The target is a TF-B3 domain-containing protein from Acereae.

Target sequence: METIFSKQLSDTDVNQRLAIPSEKLDQIAPLSLGQEKRIAVIDDNEHPWNFRLSTRNEGNYLKPVISGKEWRQFVKERGLHKGHKITFYRETIENNEVRFRIGIELVEFVLFGAPMRPAA

Starting nanobody (VHH), numbered sequentially along the chain: QVQLQESGGGLVMTGGSLRLSCAVSGRTSSVDAVAWFRQAPGKEREFVSGMNFLLDTTYSADSVKDRFTISRDKTKNTVYLQMNSLKPEDTAVYYCAASDVFRPVPSPRESFYEYWGQGTQVTVSS

This is the structural model for those sequences.
């Protein structure tokens, strides 16, 4: 499995749409300005999702985002909040099949040298 | 919705060639992949060949990759399966299937495809 990108989630990522690093878009799908595609993504519980990937025009460059009903459902079902980390992967399996995966991890807080778990 | 109609099936002699067509209609701009599957009598349906529309990437099963070629005509919304050097074991009902979900390489899995045609019979005689 190869990492495409990782990020800590912002409020916008959780409540509206996940911003994708623009330089990583072609590793997912080479979309043109204003284009959108549903992309198949498997989570770390082996649950399949069909996220909406799209581009927005921001001056001279594309702003890729994941959005829509399935993204919001994923966020809700996994209890994702601001500060949680997601990682997007590319996986090549037998028969040259290529799949996208999404993993999550909770951000641990450190207080006086000791790790503490977030509430969710 | 997306609708698929296969054509071009028939009877052909061993060593012969046949071209199948899959006409795609309805919401054609939403289609990201088309694949051919086949089902021989008494066997499970199996993947033959598929095409990704965004990248024009193709993938074919090992048993057919040297003999079968998938292609499309964008102006006619039609996907083709050119079958050469046909063998009796290629005898099957051939189905085209479509997905409106993007993958970098066409999936060989039936569950990936939401839309299916009715099938066309191919019979290869000795």
């Amino acid at each position: 499995m190869e990492t495409i990108f990782s990020k800590q989630l912002s409020d916008t990522d959780v409540n509206q749409r996940l911003a994708i690093p623009s330089e990583k878009l072609d590793q997912i799908a080479p979309l043109s300005l204003g284009q959108e595609k549903r992309i198949a993504v498997i989570d770390d519980n082996e649950h399949p999702w069909n996220f909406r990937l799209s581009t927005r025009n921001e001056g001279n460059y594309l702003k890729p985002v994941i959005s829509g009903k399935e993204w919001r459902q994923f966020v809700k079902e996994r209890g994702l909040h601001k500060g949680h980390k997601i990682t997007f992967y590319r996986e090549t399996i037998e028969n040259n099949e290529v799949r996208f995966r999404i993993g999550i991890e909770l951000v641990e807080f450190v207080l006086f040298g000791a790790p503490m778990r977030p509430a969710a | 919705q997306v609708q698929l109609q296969e054509s071009g099936g028939g009877l052909v002699m061993t060593g012969g060639s046949l071209r199948l067509s899959c006409a795609v209609s309805g919401r054609t701009s939403s289609v990201d992949a088309v694949a051919w599957f086949r089902q021989a009598p008494g066997k499970e349906r199996e993947f033959v060949s598929g095409m990704n529309f965004l990248l024009d990437t193709t993938y074919s099963a090992d048993s057919v990759k040297d003999r079968f070629t998938i292609s499309r005509d964008k102006t006619k919304n039609t996907v083709y399966l050119q079958m050469n050097s046909l063998k009796p074991e290629d005898t099957a009902v051939y189905y085209c299937a479509a997905s409106d979900v993007f993958r970098p390489v066409p999936s060989p899995r039936e569950s990936f495809y939401e839309y299916w045609g009715q099938g066309t019979q191919v019979t290869v005689s000795s």

All structures and effects described here come from computation, and none has been measured experimentally.

## Step 1: V101->M + P108->K

Both substitutions lie in the binder's CDR3, where V101 rests against target R38, I39, A40 and N50, and P108 against target E97. Predicted affinity is lower than for the starting design, which remains the baseline. The variant cannot be placed reliably on the target. Methionine may be too long for the valine site, but its effect cannot be separated from that of the lysine.

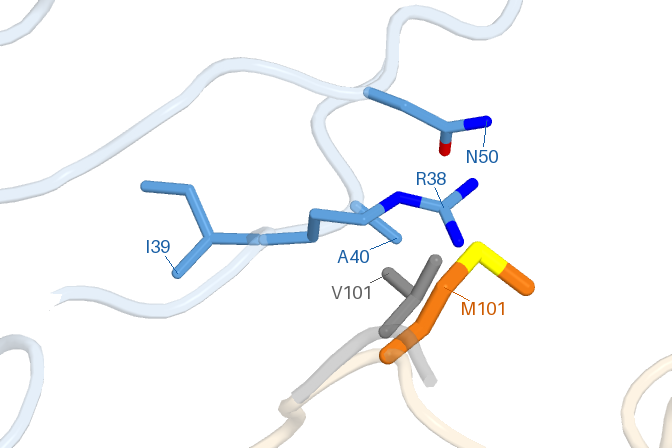
V101->M beside target R38, I39, A40 and N50, with the old side chain gray, the new one orange and target residues blue. The close-ups each come from a single predicted structure, whose polar contacts are dashed; a bond that most other predictions lack is treated as absent in the text.

## Step 2: L54->N

L54, in CDR2, contacts target A29 and P30. With asparagine, predicted affinity is lower, and leucine stays. No dependable binding geometry emerges, but a polar amide is probably a poor partner for these nonpolar residues.

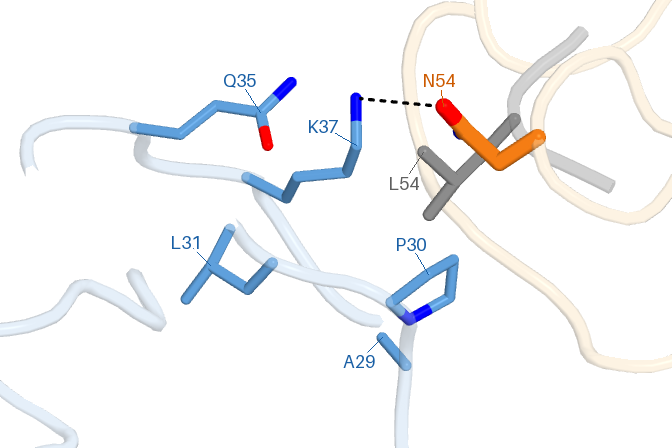
L54->N with target A29, P30 and K37.

## Step 3: V101->D

Aspartate replaces the CDR3 valine that meets target R38, I39, A40 and N50. Predicted affinity is much lower, so the baseline is unchanged. The modelled complex is too uncertain to assign contacts. Although target R38 is nearby, the cost of partly burying a carboxylate likely outweighs any attraction to it.

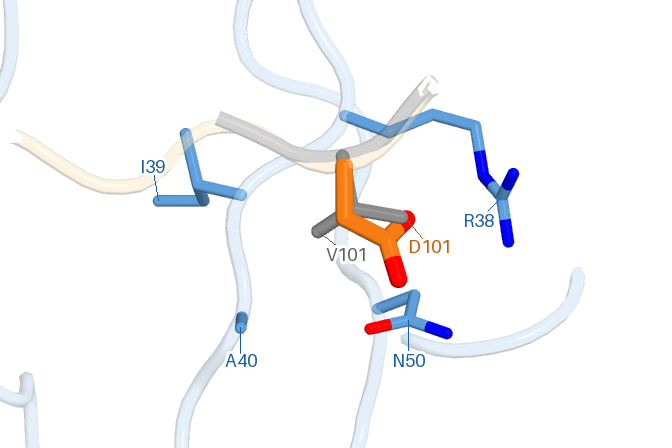
V101->D laid onto the earlier design's pose, with target R38, I39, A40 and N50.

## Step 4: Y59->R + V105->Y

Y59 in CDR2 forms a hydrogen bond to the backbone of target N95, and V105 in CDR3 lies against target V98. The pair gives higher predicted affinity and becomes the baseline.

R59 keeps the hydrogen bond and also leans on N95, while Y105 maintains the V98 contact. The aromatic ring may cover more of this target strand than valine does, though neither substitution can be credited alone.

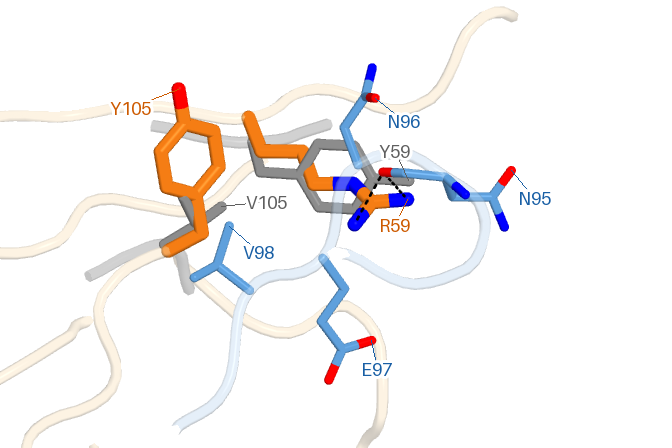
Y59->R + V105->Y with target N95, N96, E97 and V98.

## Step 5: P104->D

The CDR3 proline P104 sits against target V98 and F100. Aspartate makes predicted affinity much lower and is not kept. The variant has no reliable placement. A plausible cause is the introduction of a charge against hydrophobic side chains, perhaps compounded by a more flexible loop.

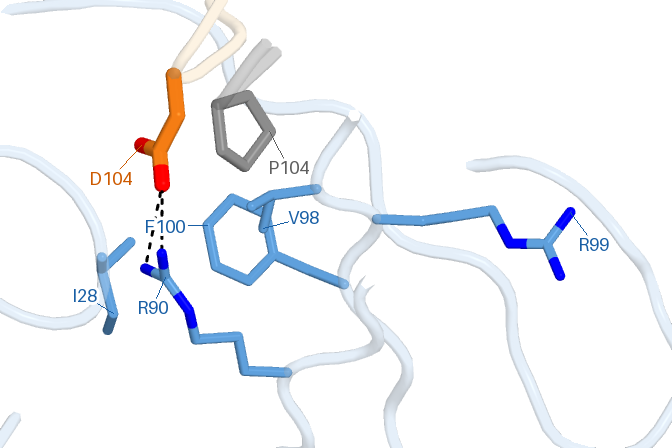
P104->D with target I28, R90, V98, R99 and F100.

## Step 6: F112->D

F112, further along CDR3, only grazes target E97. Predicted affinity is much higher with aspartate, which joins R59 and Y105 in the baseline.

D112 itself has no persistent contact with the target. Elsewhere, binder V101 regains contact with target I39, and binder P104 now reaches target R99. The substitution may act indirectly, by changing how CDR3 settles, but the contacts do not explain the size of the gain.

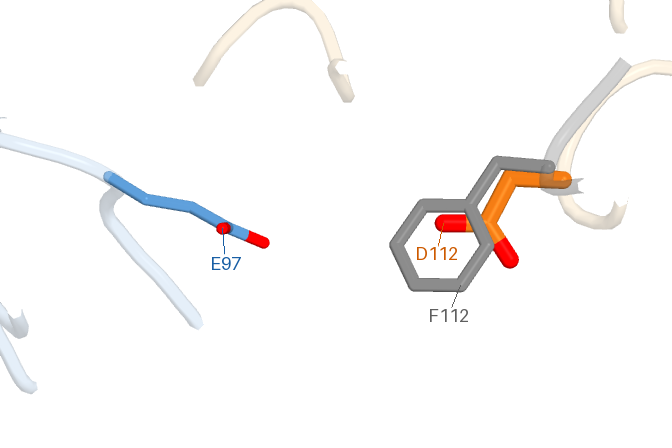
F112->D with target E97.

## Step 7: Y105->R

In the current baseline, binder Y105 lies along target N96, E97 and V98. Arginine gives lower predicted affinity, and tyrosine is retained.

R105 touches only V98 and forms no salt bridge with E97, and binder P104 loses target R99. A broad ring seems to cover this stretch better than a flexible, charged chain.

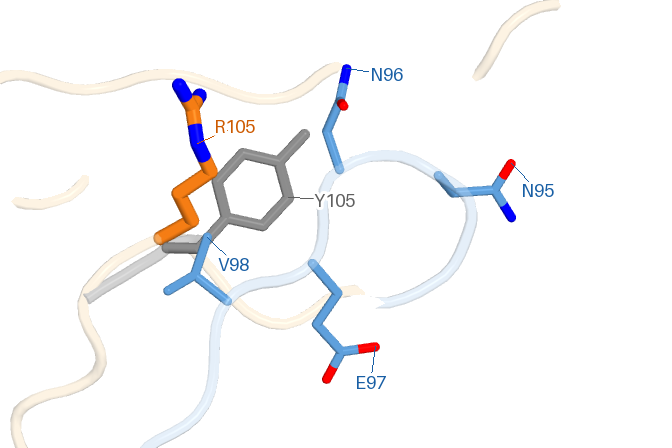
Y105->R with target N95, N96, E97 and V98.

## Step 8: F102->Y

The side chain of CDR3 residue F102 nestles among target A29, I39 and F100, while its backbone hydrogen-bonds to the backbone of target R38 and A40. Predicted affinity is essentially unchanged with tyrosine, and the baseline keeps phenylalanine.

Y102 preserves these interactions and adds a hydrogen bond to the backbone of target I28, while binder P104 loses target R99. The new bond may only repay the cost of removing water from the hydroxyl.

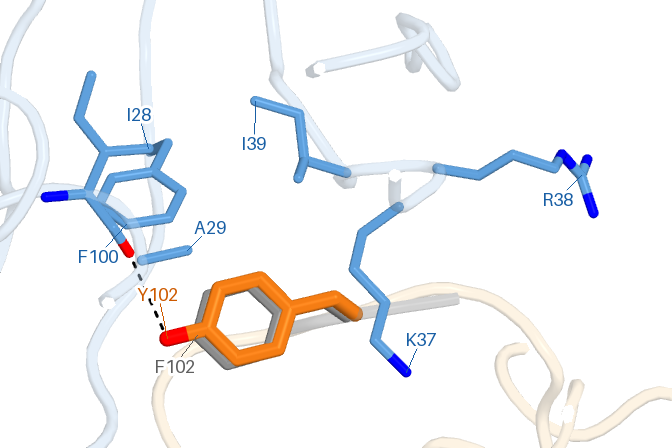
F102->Y with target I28, A29, R38, I39 and F100.

## Step 9: D32->N + F102->W

D32 in CDR1 lies against target K37 and forms a salt bridge with it; binder F102 occupies the site lined by target A29, I39 and F100. Together the substitutions yield much lower predicted affinity, and both are discarded.

N32 makes only a hydrogen bond to K37. W102 keeps the backbone pairing and hydrogen-bonds to the backbone of target I28, but no longer meets F100. Binder P104 also loses target R99. The missing charge pair, an oversized ring or both could be responsible.

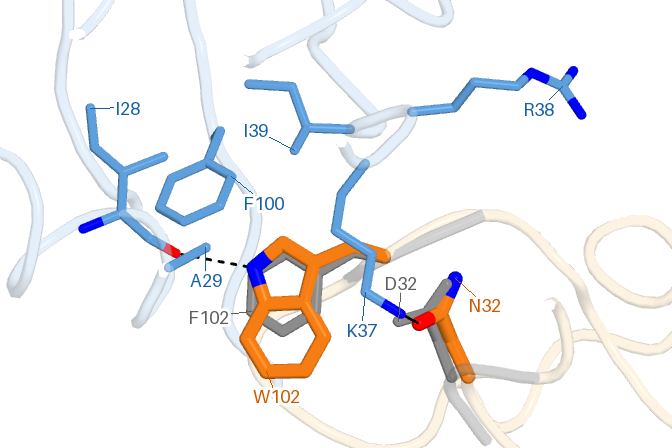
D32->N + F102->W with target I28, A29, K37, I39 and F100.

## Step 10: P104->Y

Binder P104 now contacts target V98, R99 and F100. When tyrosine takes its place, predicted affinity is much lower, and the baseline stands.

Y104 touches target I28, R90, V98 and F100 and hydrogen-bonds to the backbone of target Q27, while binder R59 gains a salt bridge with target E97. However, binder F102 loses its backbone bond to target A40, and binder L54 and Y105 lose target A29 and V98, respectively. The ring appears to make its new contacts by displacing the surrounding interface.

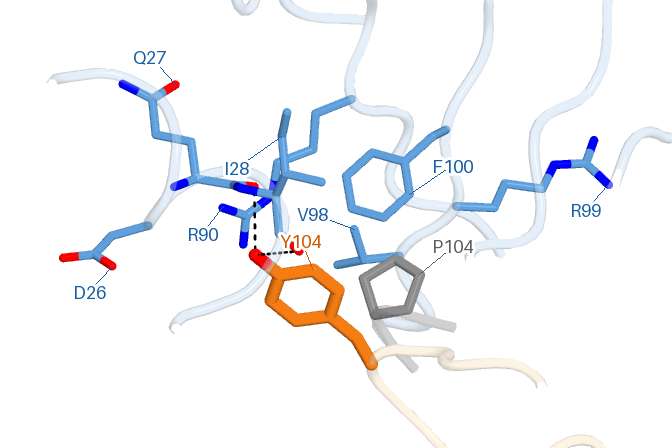
P104->Y with target Q27, I28, R90, V98 and F100.

## Step 11: R59->Y + P104->I

By this stage binder R59 has only marginal contact with target N95, whereas binder P104 rests on target V98, R99 and F100. The combination has much lower predicted affinity and is not carried forward.

Y59 hydrogen-bonds to N95, and I104 keeps V98 and F100 but not R99. Isoleucine branches close to the backbone and may fit this part of the loop poorly, although this step does not isolate it.

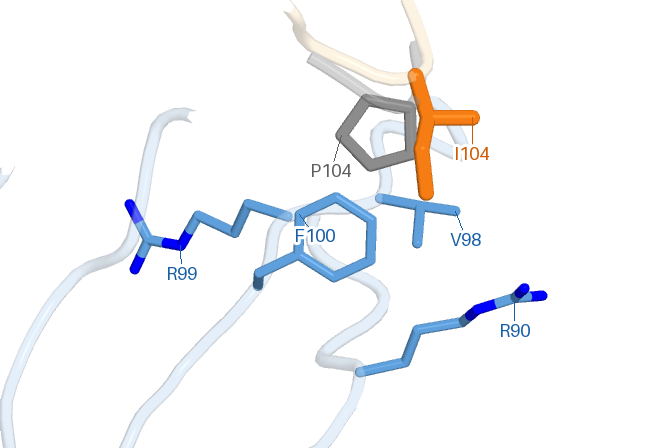
P104->I with target R90, V98, R99 and F100.

## Step 12: R59->Y + P108->T

Both binder residues are peripheral in the baseline, with R59 just brushing target N95 and P108 target E97. Predicted affinity stays about level, and neither substitution is adopted.

Y59 and T108 make similarly faint contacts, which probably explains the tolerance. Unless the two effects cancel, this points to isoleucine as the main liability in step 11.

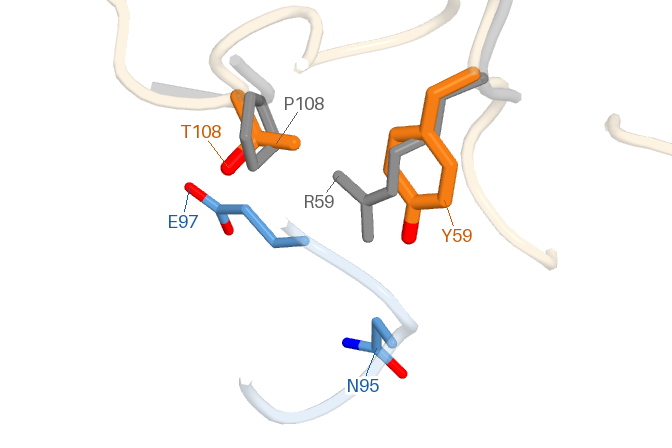
R59->Y + P108->T with target N95 and E97.

## Step 13: D32->E + P104->L

Binder D32 pairs with target K37, and binder P104 lies on target V98, R99 and F100. There is little change in predicted affinity, so the baseline is retained.

E32 preserves the salt bridge, and L104 contacts target R90, V98 and F100. Binder F102 gains target K37, while binder L54 loses target A29. Proline is therefore replaceable in at least this context: leucine may have an acceptable shape, or glutamate may offset its cost.

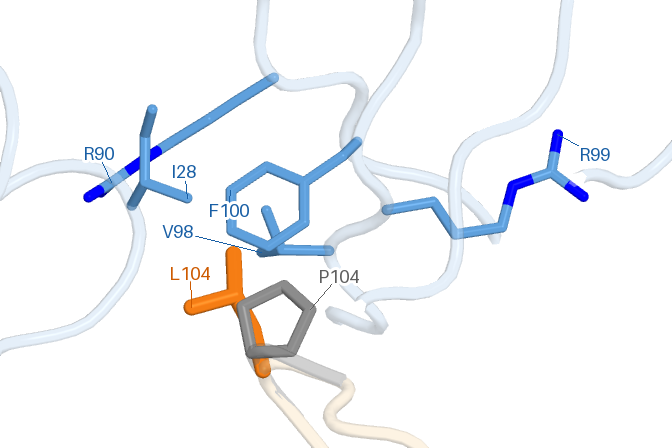
P104->L with target I28, R90, V98, R99 and F100.

## Step 14: R103->W

R103, in CDR3, contacts target A40. Predicted affinity is much lower for the tryptophan variant, which is set aside. No trustworthy model of its complex results. The rigid indole may be hard to accommodate directly beside the backbone pairing made by binder F102.

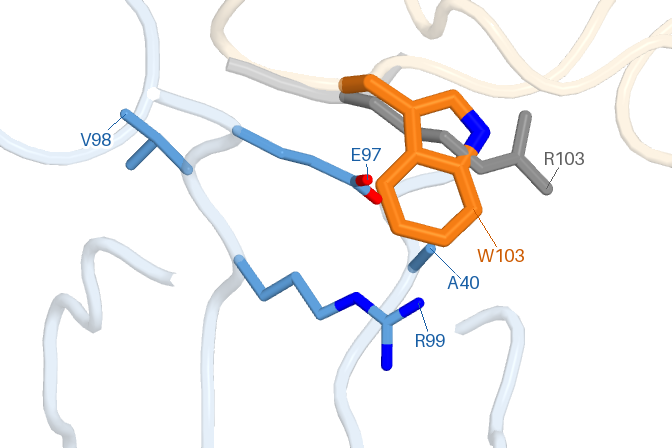
R103->W with target A40, E97, V98 and R99.

## Step 15: L55->P

L55 in CDR2 leans against target P30. Proline leaves predicted affinity roughly where it was and is not adopted.

P55 has no lasting target contact, and binder L54 lifts away from target A29 and P30. Target K37 loses its packing against binder D32 but gains contact with binder F102. These CDR2 contacts thus seem secondary, and their loss alone may not account for step 2.

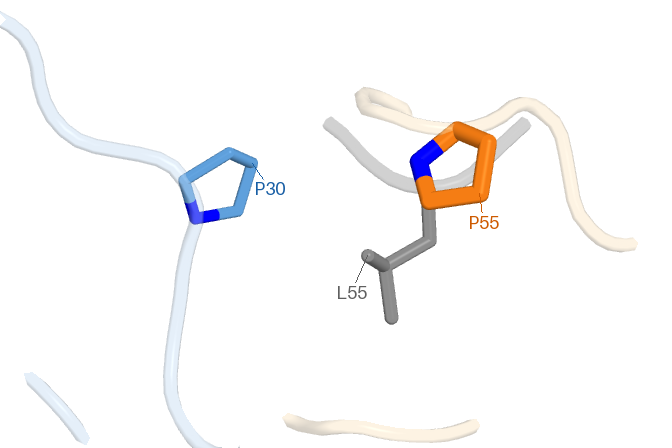
L55->P with target P30.

## Step 16: P104->M

Methionine replaces the CDR3 proline that meets target V98, R99 and F100. The result is much lower predicted affinity, and proline stays.

M104 contacts target R90, V98 and F100, and binder R109 is no longer close to the like charge of target R99. Leucine touches the same residues in step 13, so the contacts do not explain the drop. Hydrophobicity alone appears insufficient at this position.

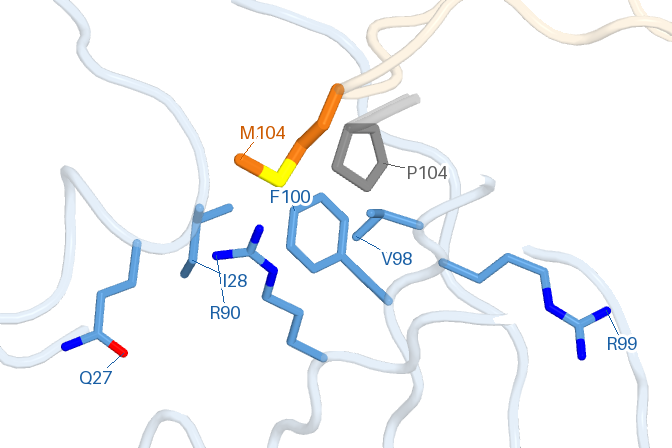
P104->M with target I28, R90, V98, R99 and F100.

## Step 17: Y105->L

The ring of binder Y105 spans target N96, E97 and V98. Predicted affinity is lower with leucine, leaving the baseline as it is.

Like arginine and the original valine, L105 reaches only V98. This supports the inference that the wider coverage of tyrosine matters and that it contributes to the gain in step 4.

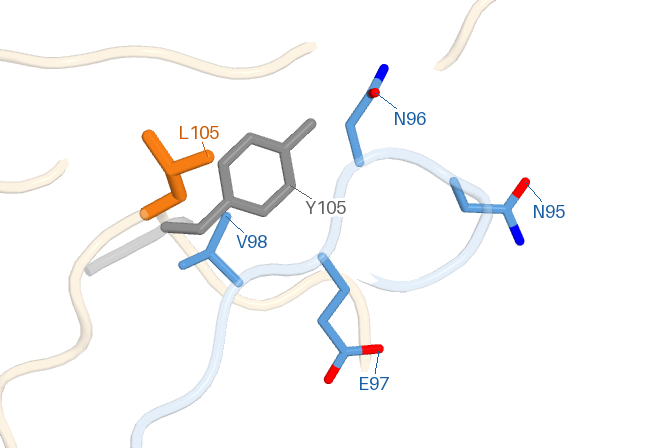
Y105->L with target N95, N96, E97 and V98.

## Step 18: R59->A

R59 in CDR2 makes only glancing contact with target N95. Shortening it to alanine gives higher predicted affinity, and this variant becomes the baseline.

A59 has no stable target contact, so no new interaction at this position explains the gain. Removing a long, charged side chain that contributes little may relieve a cost at the edge of the interface.

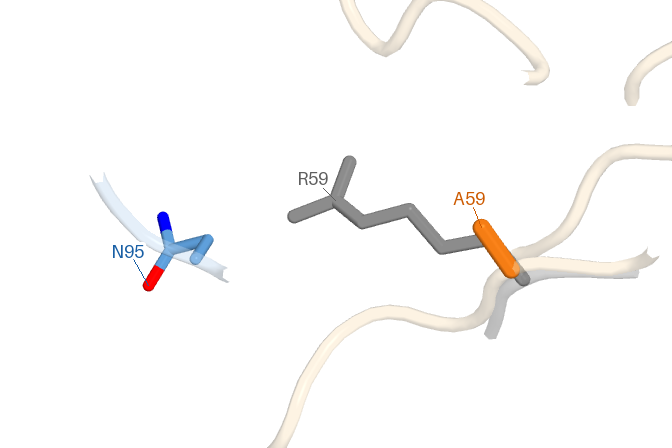
R59->A with target N95.

## Final design and the target's preferences

The best design overall is that of step 18, which differs from the start by Y59->A + V105->Y + F112->D. Its predicted affinity is much higher than that of the starting nanobody, and its interface is modelled with confidence.

Final sequence: QVQLQESGGGLVMTGGSLRLSCAVSGRTSSVDAVAWFRQAPGKEREFVSGMNFLLDTTASADSVKDRFTISRDKTKNTVYLQMNSLKPEDTAVYYCAASDVFRPYPSPRESDYEYWGQGTQVTVSS

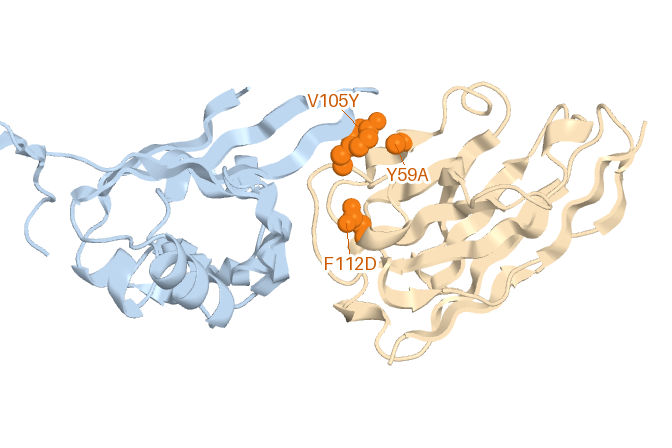
The whole final complex, with the target pale blue, the binder pale orange and the side chains that differ from the start as orange spheres.

The predictions favor an interface carried by CDR3, lying across the target strand segments K37 to A40 and N96 to F100. At its center, binder position 102 pairs its backbone with target R38 and A40 and places phenylalanine or tyrosine among target A29, I39 and F100. Around it, the preferred binder residues are a compact, nonpolar valine at 101, arginine rather than tryptophan at 103, and proline at 104, where leucine is tolerated in combination with D32->E. At 105, a tyrosine that covers target N96 to V98 does better than leucine or arginine.

The favored design also pairs binder D32, D100 and R109 with the opposite charges of target K37, R38 and E97, respectively, though no step tests these salt bridges in isolation. At the periphery of the binder's interface, the predictions prefer leucine to asparagine at 54, alanine to arginine at 59 and aspartate to phenylalanine at 112, while 55 and 108 appear tolerant. They argue against acidic residues at 101 or 104, bulky rings at 103 or 104, methionine and probably isoleucine at 104, and added contacts that come at the expense of the central backbone pairing.